# Interface edits in a minibinder against a WYL domain-containing protein

Target, a WYL domain-containing protein: MNNIICSAISSRKILRFYYNGGYITVEPYCHGIGRTGNELLRAFQIGGYSESGNPVHWKLFSVNKISNISITDEEFPGYRPEYNPKDPAMDKIYCCV

Starting binder: GAEEERRLRRILNRAAEEAVRRWRRERRPREGVRVAREFLNGHAQYLDVDTHNKMDDVKLEALRALAQ

A model of the two together, with the target as the first chain:
């Protein structure tokens, strides 16, 4: 719970970070580890870069590829209807909405 | 064990990537939704992050096509 990601999740603050060639802004929902021990972030991207051309949608992020992360002053409600707090990509969840 | 899990992971990621290519080529919305849900609900723990996101894209795009 002492990392910036869980702080943003618990306070429902929008995150901004660099990932795969561009800056993005997201609503962070769930942080944990996957089956191979890699740290993951489930978030709803609300703006910024998207390789696929779907820049406003749910995304899964490898935490080790995130850089220049910052918490913004903007809050989000945390009630997106497709959110699954028992994320099937994660073996262990550290924090979630 | 670990070797069998690595093999299963390789097989499932290859199959998911093939499904992504099939969606991009054929654009069959009902099939796209069905296949994407199978991987995302049944095999999510085995998918590479990038492959997982491609499956999410397939699901989104196929659902949009059905809504038209």
């Amino acid at each position: 719970m002492n990392n910036i990601i869980c702080s943003a999740i618990s306070s429902r603050k929008i995150l901004r970070f660099y990932y795969n060639g561009g800056y993005i802004t997201v609503e962070p929902y769930c942080h944990g580890i996957g089956r191979t021990g890699n740290e993951l972030l489930r978030a709803f991207q609300i703006g910024g870069y998207s390789e696929s051309g779907n820049p406003v949608h749910w995304k899964l992020f490898s935490v080790n590829k995130i850089s220049n992360i910052s918490i913004t002053d903007e809050e989000f409600p945390g009630y997106r209807p497709e959110y699954n707090p028992k994320d099937p990509a994660m073996d262990k969840i550290y924090c979630c909405v | 064990g670990a070797e069998e899990e690595r093999r299963l992971r390789r097989i499932l990621n290859r199959a998911a990537e093939e499904a992504v290519r099939r969606w991009r080529r054929e654009r069959r919305p009902r099939e796209g939704v069905r296949v994407a849900r199978e991987f995302l609900n049944g095999h999510a723990q085995y998918l590479d992050v990038d492959t997982h996101n491609k499956m999410d894209d397939v699901k989104l795009e196929a659902l949009r096509a059905l809504a038209q």

Every structure and effect described here rests on a computational prediction of the interface, not on measurement.

## H to K at position 52, D to M at position 56

After the edits to K52 and M56, the predicted affinity for the target is far lower. In the starting binder, H52 hydrogen-bonds to target R42 and lies against target R42 and L60, while D56 forms a salt bridge with the same arginine. The variant cannot be placed reliably. Adding a positive charge and removing a negative one beside an arginine is plausibly unfavorable.

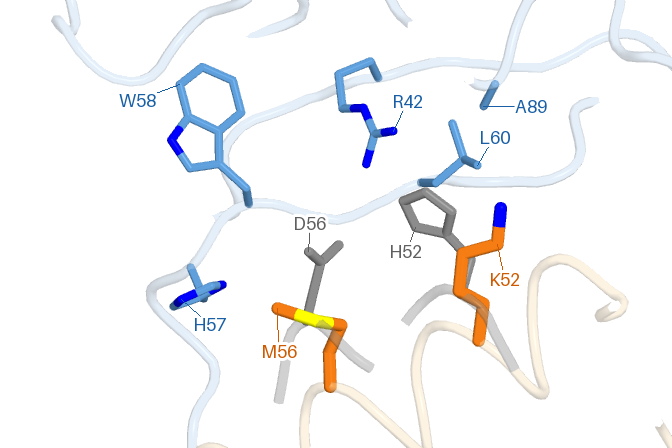
H to K at position 52 and D to M at position 56 near target R42, H57 and L60, with old side chains gray, new ones orange and target residues blue. The close-ups each come from a single predicted structure, whose polar contacts are dashed; the description keeps to bonds found in a majority of the models.

## Q to P at position 45, H to A at position 52

Introduced into the starting binder, P45 and A52 give a predicted affinity that is severely compromised. Binder Q45 originally rests on target R35, and no dependable binding mode emerges for the variant. Proline may distort the second helix, and alanine cannot make the histidine's hydrogen bond to target R42.

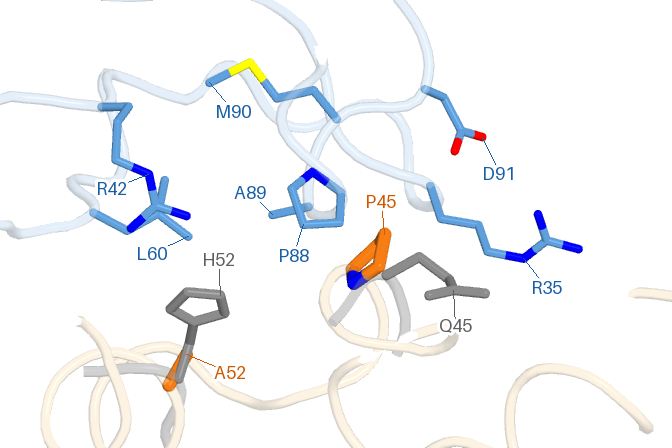
Q to P at position 45 and H to A at position 52, overlaid on the earlier pose, near target R35, R42, L60 and P88.

## H to Y at position 52, L to Q at position 60

Relative to the running best, still the starting binder, Y52 with Q60 is predicted to strongly disfavor complex formation. The edits enlarge the ring facing target R42 and put a polar amide in place of the leucine covering target N54 and H57. The modelled complex is too uncertain to show which matters.

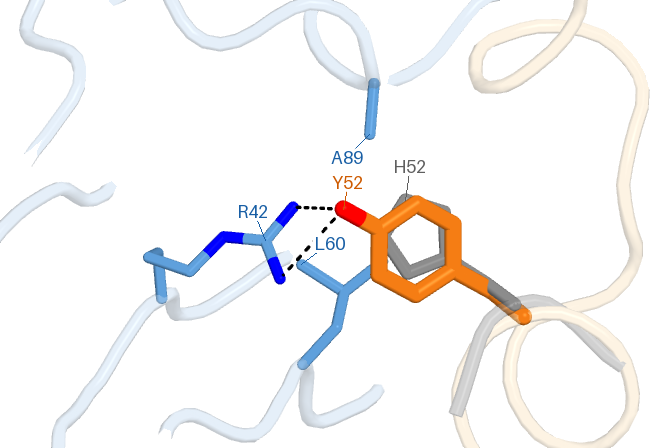
H to Y at position 52, with target R42, L60 and A89.

## G to A at position 32, H to D at position 52

The binder carrying A32 and D52 outperforms the running best in predicted binding. D52 replaces the hydrogen bond to target R42 with a salt bridge and keeps contact with target L60. A carboxylate complements the arginine's positive charge, which may explain the gain. Binder position 32 makes no consistent target contact before or after, although alanine could contribute by stabilizing the second helix. Both edits are carried forward.

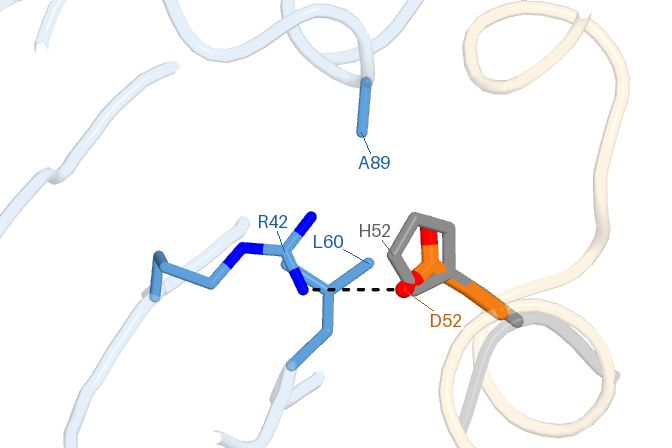
H to D at position 52, with target R42, L60 and A89.

## Y to E at position 46, L to T at position 60

With E46 and T60 in place, the computed affinity is far lower. E46 exchanges the tyrosine's packing against target R35 for a salt bridge, and T60 hydrogen-bonds to target H57 but leaves target N54. Binder E5 loses its own salt bridge to R35, while binder Q45 gives up a backbone hydrogen bond with target P88 and bonds to the backbone of target R35 and M90. The new polar contacts appear to displace existing ones.

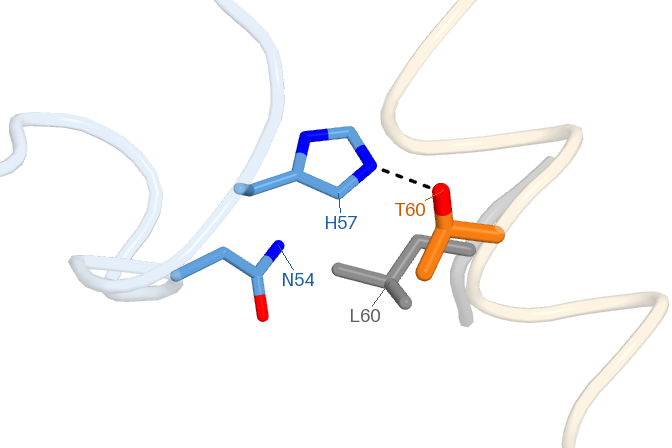
L to T at position 60, with target N54 and H57.

## D to Y at position 52, L to F at position 60

Introducing Y52 and F60 greatly compromises the modelled affinity. Y52 packs against and hydrogen-bonds to target R42 but offers no salt bridge, and F60 covers target N54 and H57 as leucine did. Elsewhere, binder D50 gains a salt bridge to target K65, binder K59 loses one to target E82, and the backbone bond to target P88 disappears. The added aromatic bulk seems not to repay these losses.

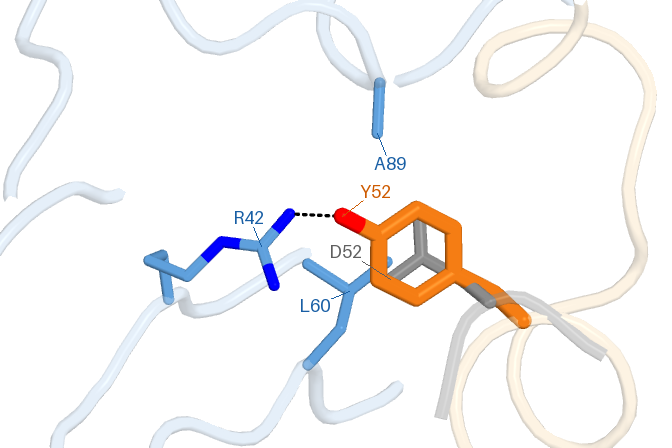
D to Y at position 52, with target R42, L60 and A89.

## Y to W at position 46, V to I at position 49

Compared with the running best, W46 with I49 is expected to strongly disfavor complex formation. Binder Y46 lies against target R35, and binder V49 against target L60 and F61. Both edits preserve chemical character while adding volume, so crowding is possible, but the variant has no reliable pose to confirm it.

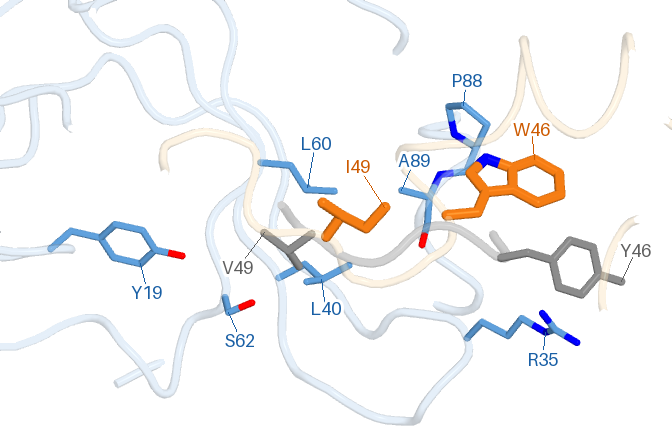
Y to W at position 46 and V to I at position 49, with target Y19, R35, L40 and L60.

## A to L at position 44, E to T at position 61

The binder carrying L44 and T61 falls far short of the running best in predicted binding. Binder A44 fits against the target loop at P88 and A89, and binder E61 hydrogen-bonds to target N54. The variant's placement is unresolved; leucine may be too large for the first site, or threonine too short for the second.

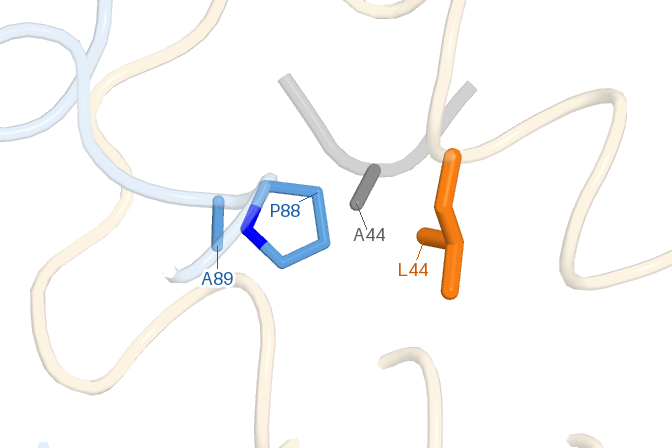
A to L at position 44, overlaid on the earlier pose, with target P88 and A89.

## Y to F at position 46, D to Q at position 52

After the edits to F46 and Q52, the predicted affinity is much lower. F46 still rests on target R35. Q52 reduces the salt bridge with target R42 to a hydrogen bond and no longer packs against target L60, and binder Q45 loses its backbone bond to target P88. This supports a preference for negative charge at position 52, although the missing tyrosine hydroxyl may also count.

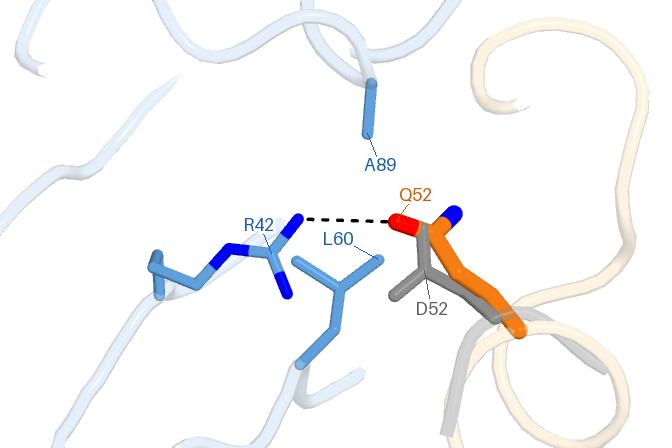
D to Q at position 52, with target R42, L60 and A89.

## L to M at position 40, L to E at position 60

Placed in the binder, M40 and E60 give an expected affinity that is badly compromised. Binder L40 only grazes target P88, whereas binder L60 sits against target N54 and H57. A carboxylate is costly to shield from water and may replace that leucine poorly, but no trustworthy complex is available to inspect.

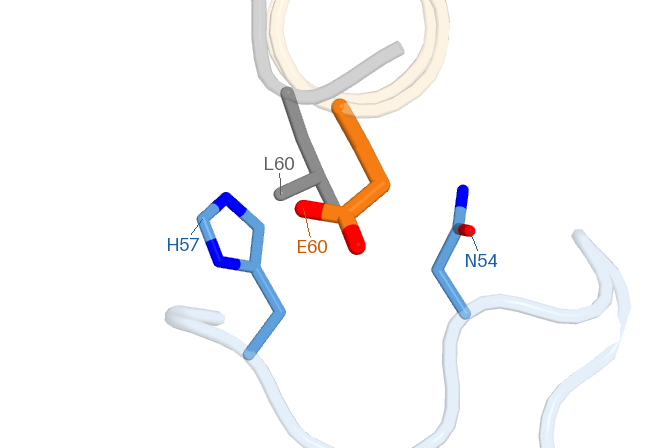
L to E at position 60, overlaid on the earlier pose, with target N54 and H57.

## Y to E at position 46, D to S at position 57

Relative to the running best, E46 with S57 is predicted to weigh heavily against complex formation. The edits remove the ring lying on target R35 and shorten the side chain that hydrogen-bonds to target S52 and N54. The new contacts cannot be assigned with confidence, and either loss could be responsible.

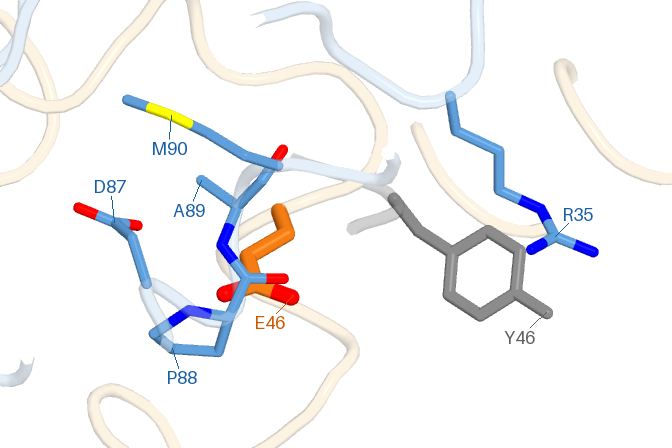
Y to E at position 46, overlaid on the earlier pose, with target R35, P88 and A89.

## R to K at position 9, A to E at position 44

The binder carrying K9 and E44 greatly underperforms the running best in modelled binding. Binder R9 brushes target R35 and T36, and K9 only the latter. E44 stays against target P88 and A89 and gains a salt bridge to target R42, but approaches the negatively charged target D87. That repulsion, with the loss of binder Q45's backbone bond to P88, may outweigh the new pairing.

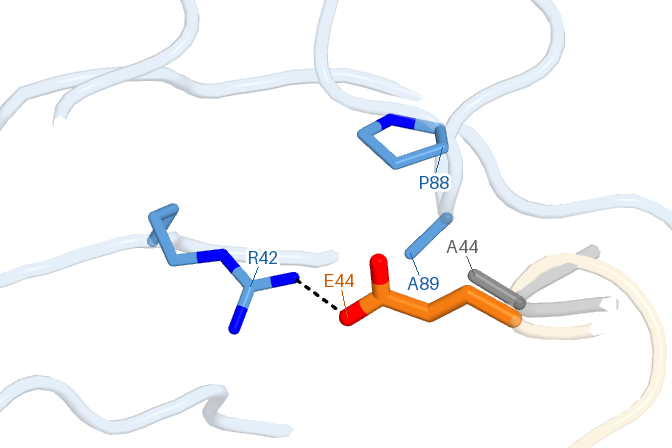
A to E at position 44, with target R42, P88 and A89.

## Q to G at position 45, D to L at position 52

With G45 and L52 in place, the computed affinity is far lower. G45 only skims target R35 and lacks the backbone bond to target P88, while L52 cannot pair with target R42. Binder Y46 gains a hydrogen bond to R35 and binder D57 a salt bridge to target K59, but contacts with target F61 and E82 are lost. Flexible glycine and uncharged leucine probably loosen neighboring parts of the interface.

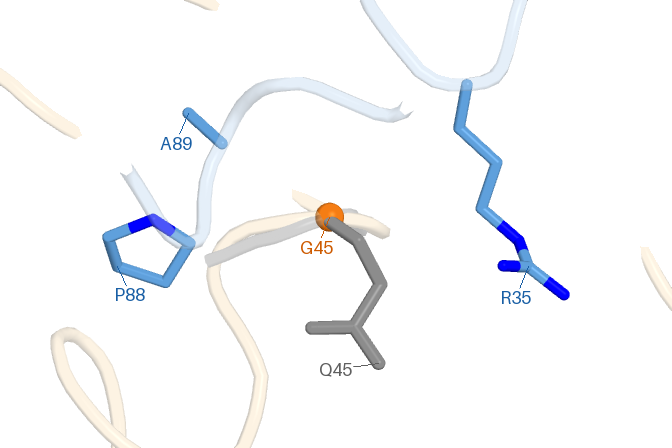
Q to G at position 45, with target R35, P88 and A89.

## D to Q at position 56, L to Q at position 63

Introduced into the binder, Q56 and Q63 give a predicted affinity that is improved. Position 56 trades its salt bridge with target R42 for a backbone hydrogen bond with target H57. Q63 lightly contacts target E82, where leucine had no steady partner. With binder D52 already pairing with R42, a second acid may be dispensable, though neither edit can be credited alone. Both are carried forward.

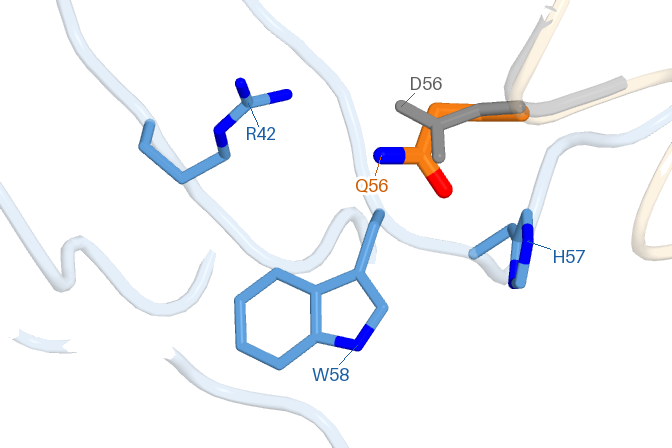
D to Q at position 56, with target R42, H57 and W58.

## R to V at position 37, D to E at position 57

Against the new running best, V37 with E57 is expected to strongly disfavor complex formation. Binder R37 makes marginal contact with target E82, and binder D57 hydrogen-bonds to target S52 and N54. The variant finds no convincing pose. Glutamate may overreach the aspartate's site, or the branched valine may weaken the second helix.

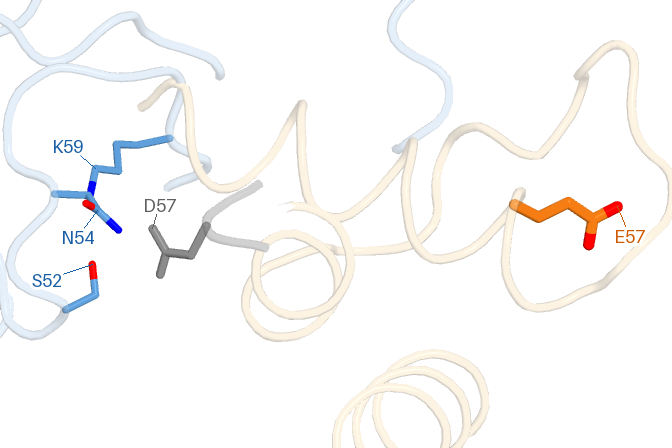
D to E at position 57, overlaid on the earlier pose, with target S52, N54 and K59.

## E to Q at position 5, V to F at position 49

The binder carrying Q5 and F49 underperforms the running best in predicted binding. F49 keeps the valine's contact with target L60 and extends to target S62 and K65. However, neutral Q5 loses the salt bridge to target R35, and binder Y46 also stops packing there. The weaker hold on R35 may cancel any benefit from the ring.

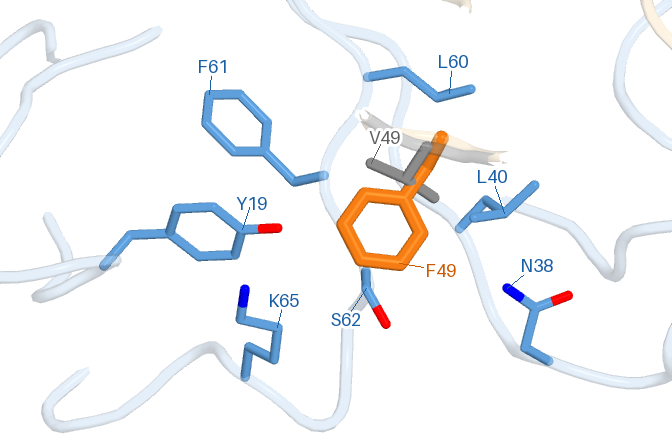
V to F at position 49, with target L60, F61, S62 and K65.

## A to T at position 44, V to L at position 49

After the edits to T44 and L49, the modelled affinity is much lower. T44 retains the alanine's contacts with target P88 and A89, and L49 reaches target F61 and S62 in addition to L60. The contacts do not explain this decline.

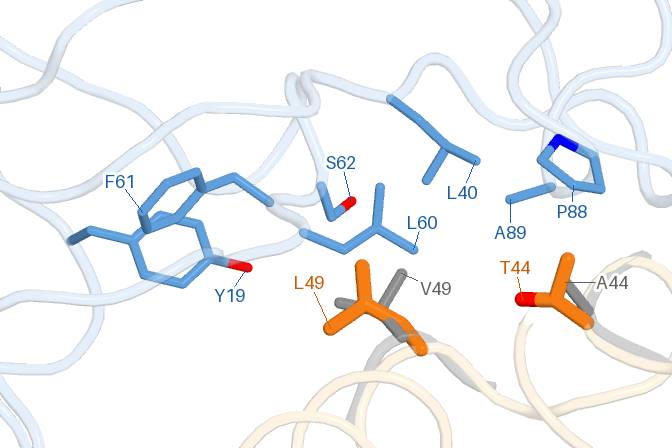
A to T at position 44 and V to L at position 49, with target L60, F61, S62, P88 and A89.

## Q to E at position 56, Q to R at position 63

Introducing E56 and R63 leaves the predicted affinity roughly conserved. E56 keeps the backbone hydrogen bond with target H57 and gains further hydrogen bonding to it, while R63 turns a light contact with target E82 into a salt bridge. These gains may only offset the cost of drawing charged groups out of water. Neither edit is retained.

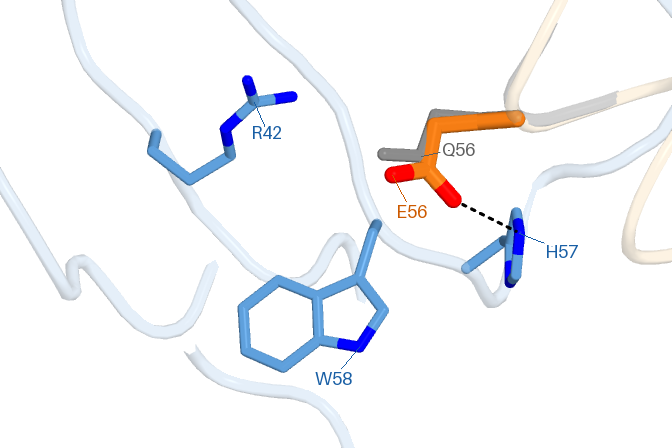
Q to E at position 56, with target R42, H57 and W58.

## The resulting design and the target's preferences

The best design overall combines G to A at position 32, H to D at position 52, D to Q at position 56 and L to Q at position 63. Its predicted binding is far better than that of the starting binder, and its interface is modelled with confidence.

Final binder: GAEEERRLRRILNRAAEEAVRRWRRERRPREAVRVAREFLNGHAQYLDVDTDNKMQDVKLEAQRALAQ

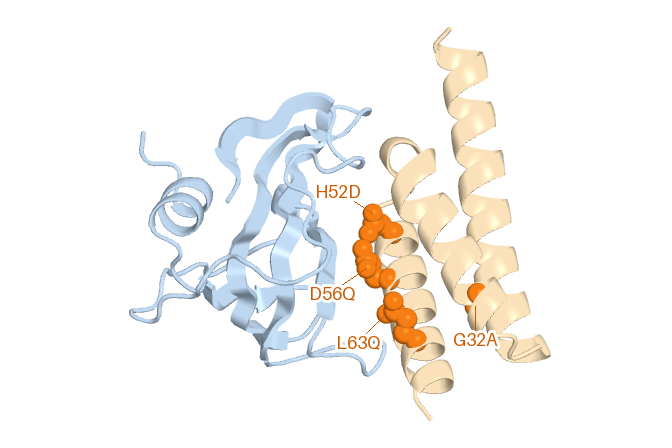
The final complex, with the target pale blue, the binder pale orange and side chains that differ from the start as orange spheres.

Along the binder's third helix, the predictions favor aspartate at position 52, facing target R42, and a compact valine at 49 against target L60, whose backbone hydrogen-bonds to binder N53. Position 56 accepts glutamine or glutamate beside target H57, and position 63 glutamine or arginine near target E82, which pairs with binder K59. A short acid at 57 and leucine at 60 suit target S52, N54 and H57, with binder E61 and R64 adding hydrogen bonds to N54.

On the first two helices, the predictions favor a small alanine at 44 against target P88 and A89, and binder E5, Q45 and Y46 gathered around target R35, with binder R9 on target T36. The backbone bond from binder Q45 to target P88 appears worth preserving, since its loss repeatedly accompanies large predicted declines.

The predictions disfavor larger side chains at binder positions 44 and 49, loss of the acid at 52, and the replacements tried at 45, 46, 57 and 60, although each of these preferences is inferred from paired edits. They also give little reward for a new salt bridge or wider packing that comes at the expense of established contacts.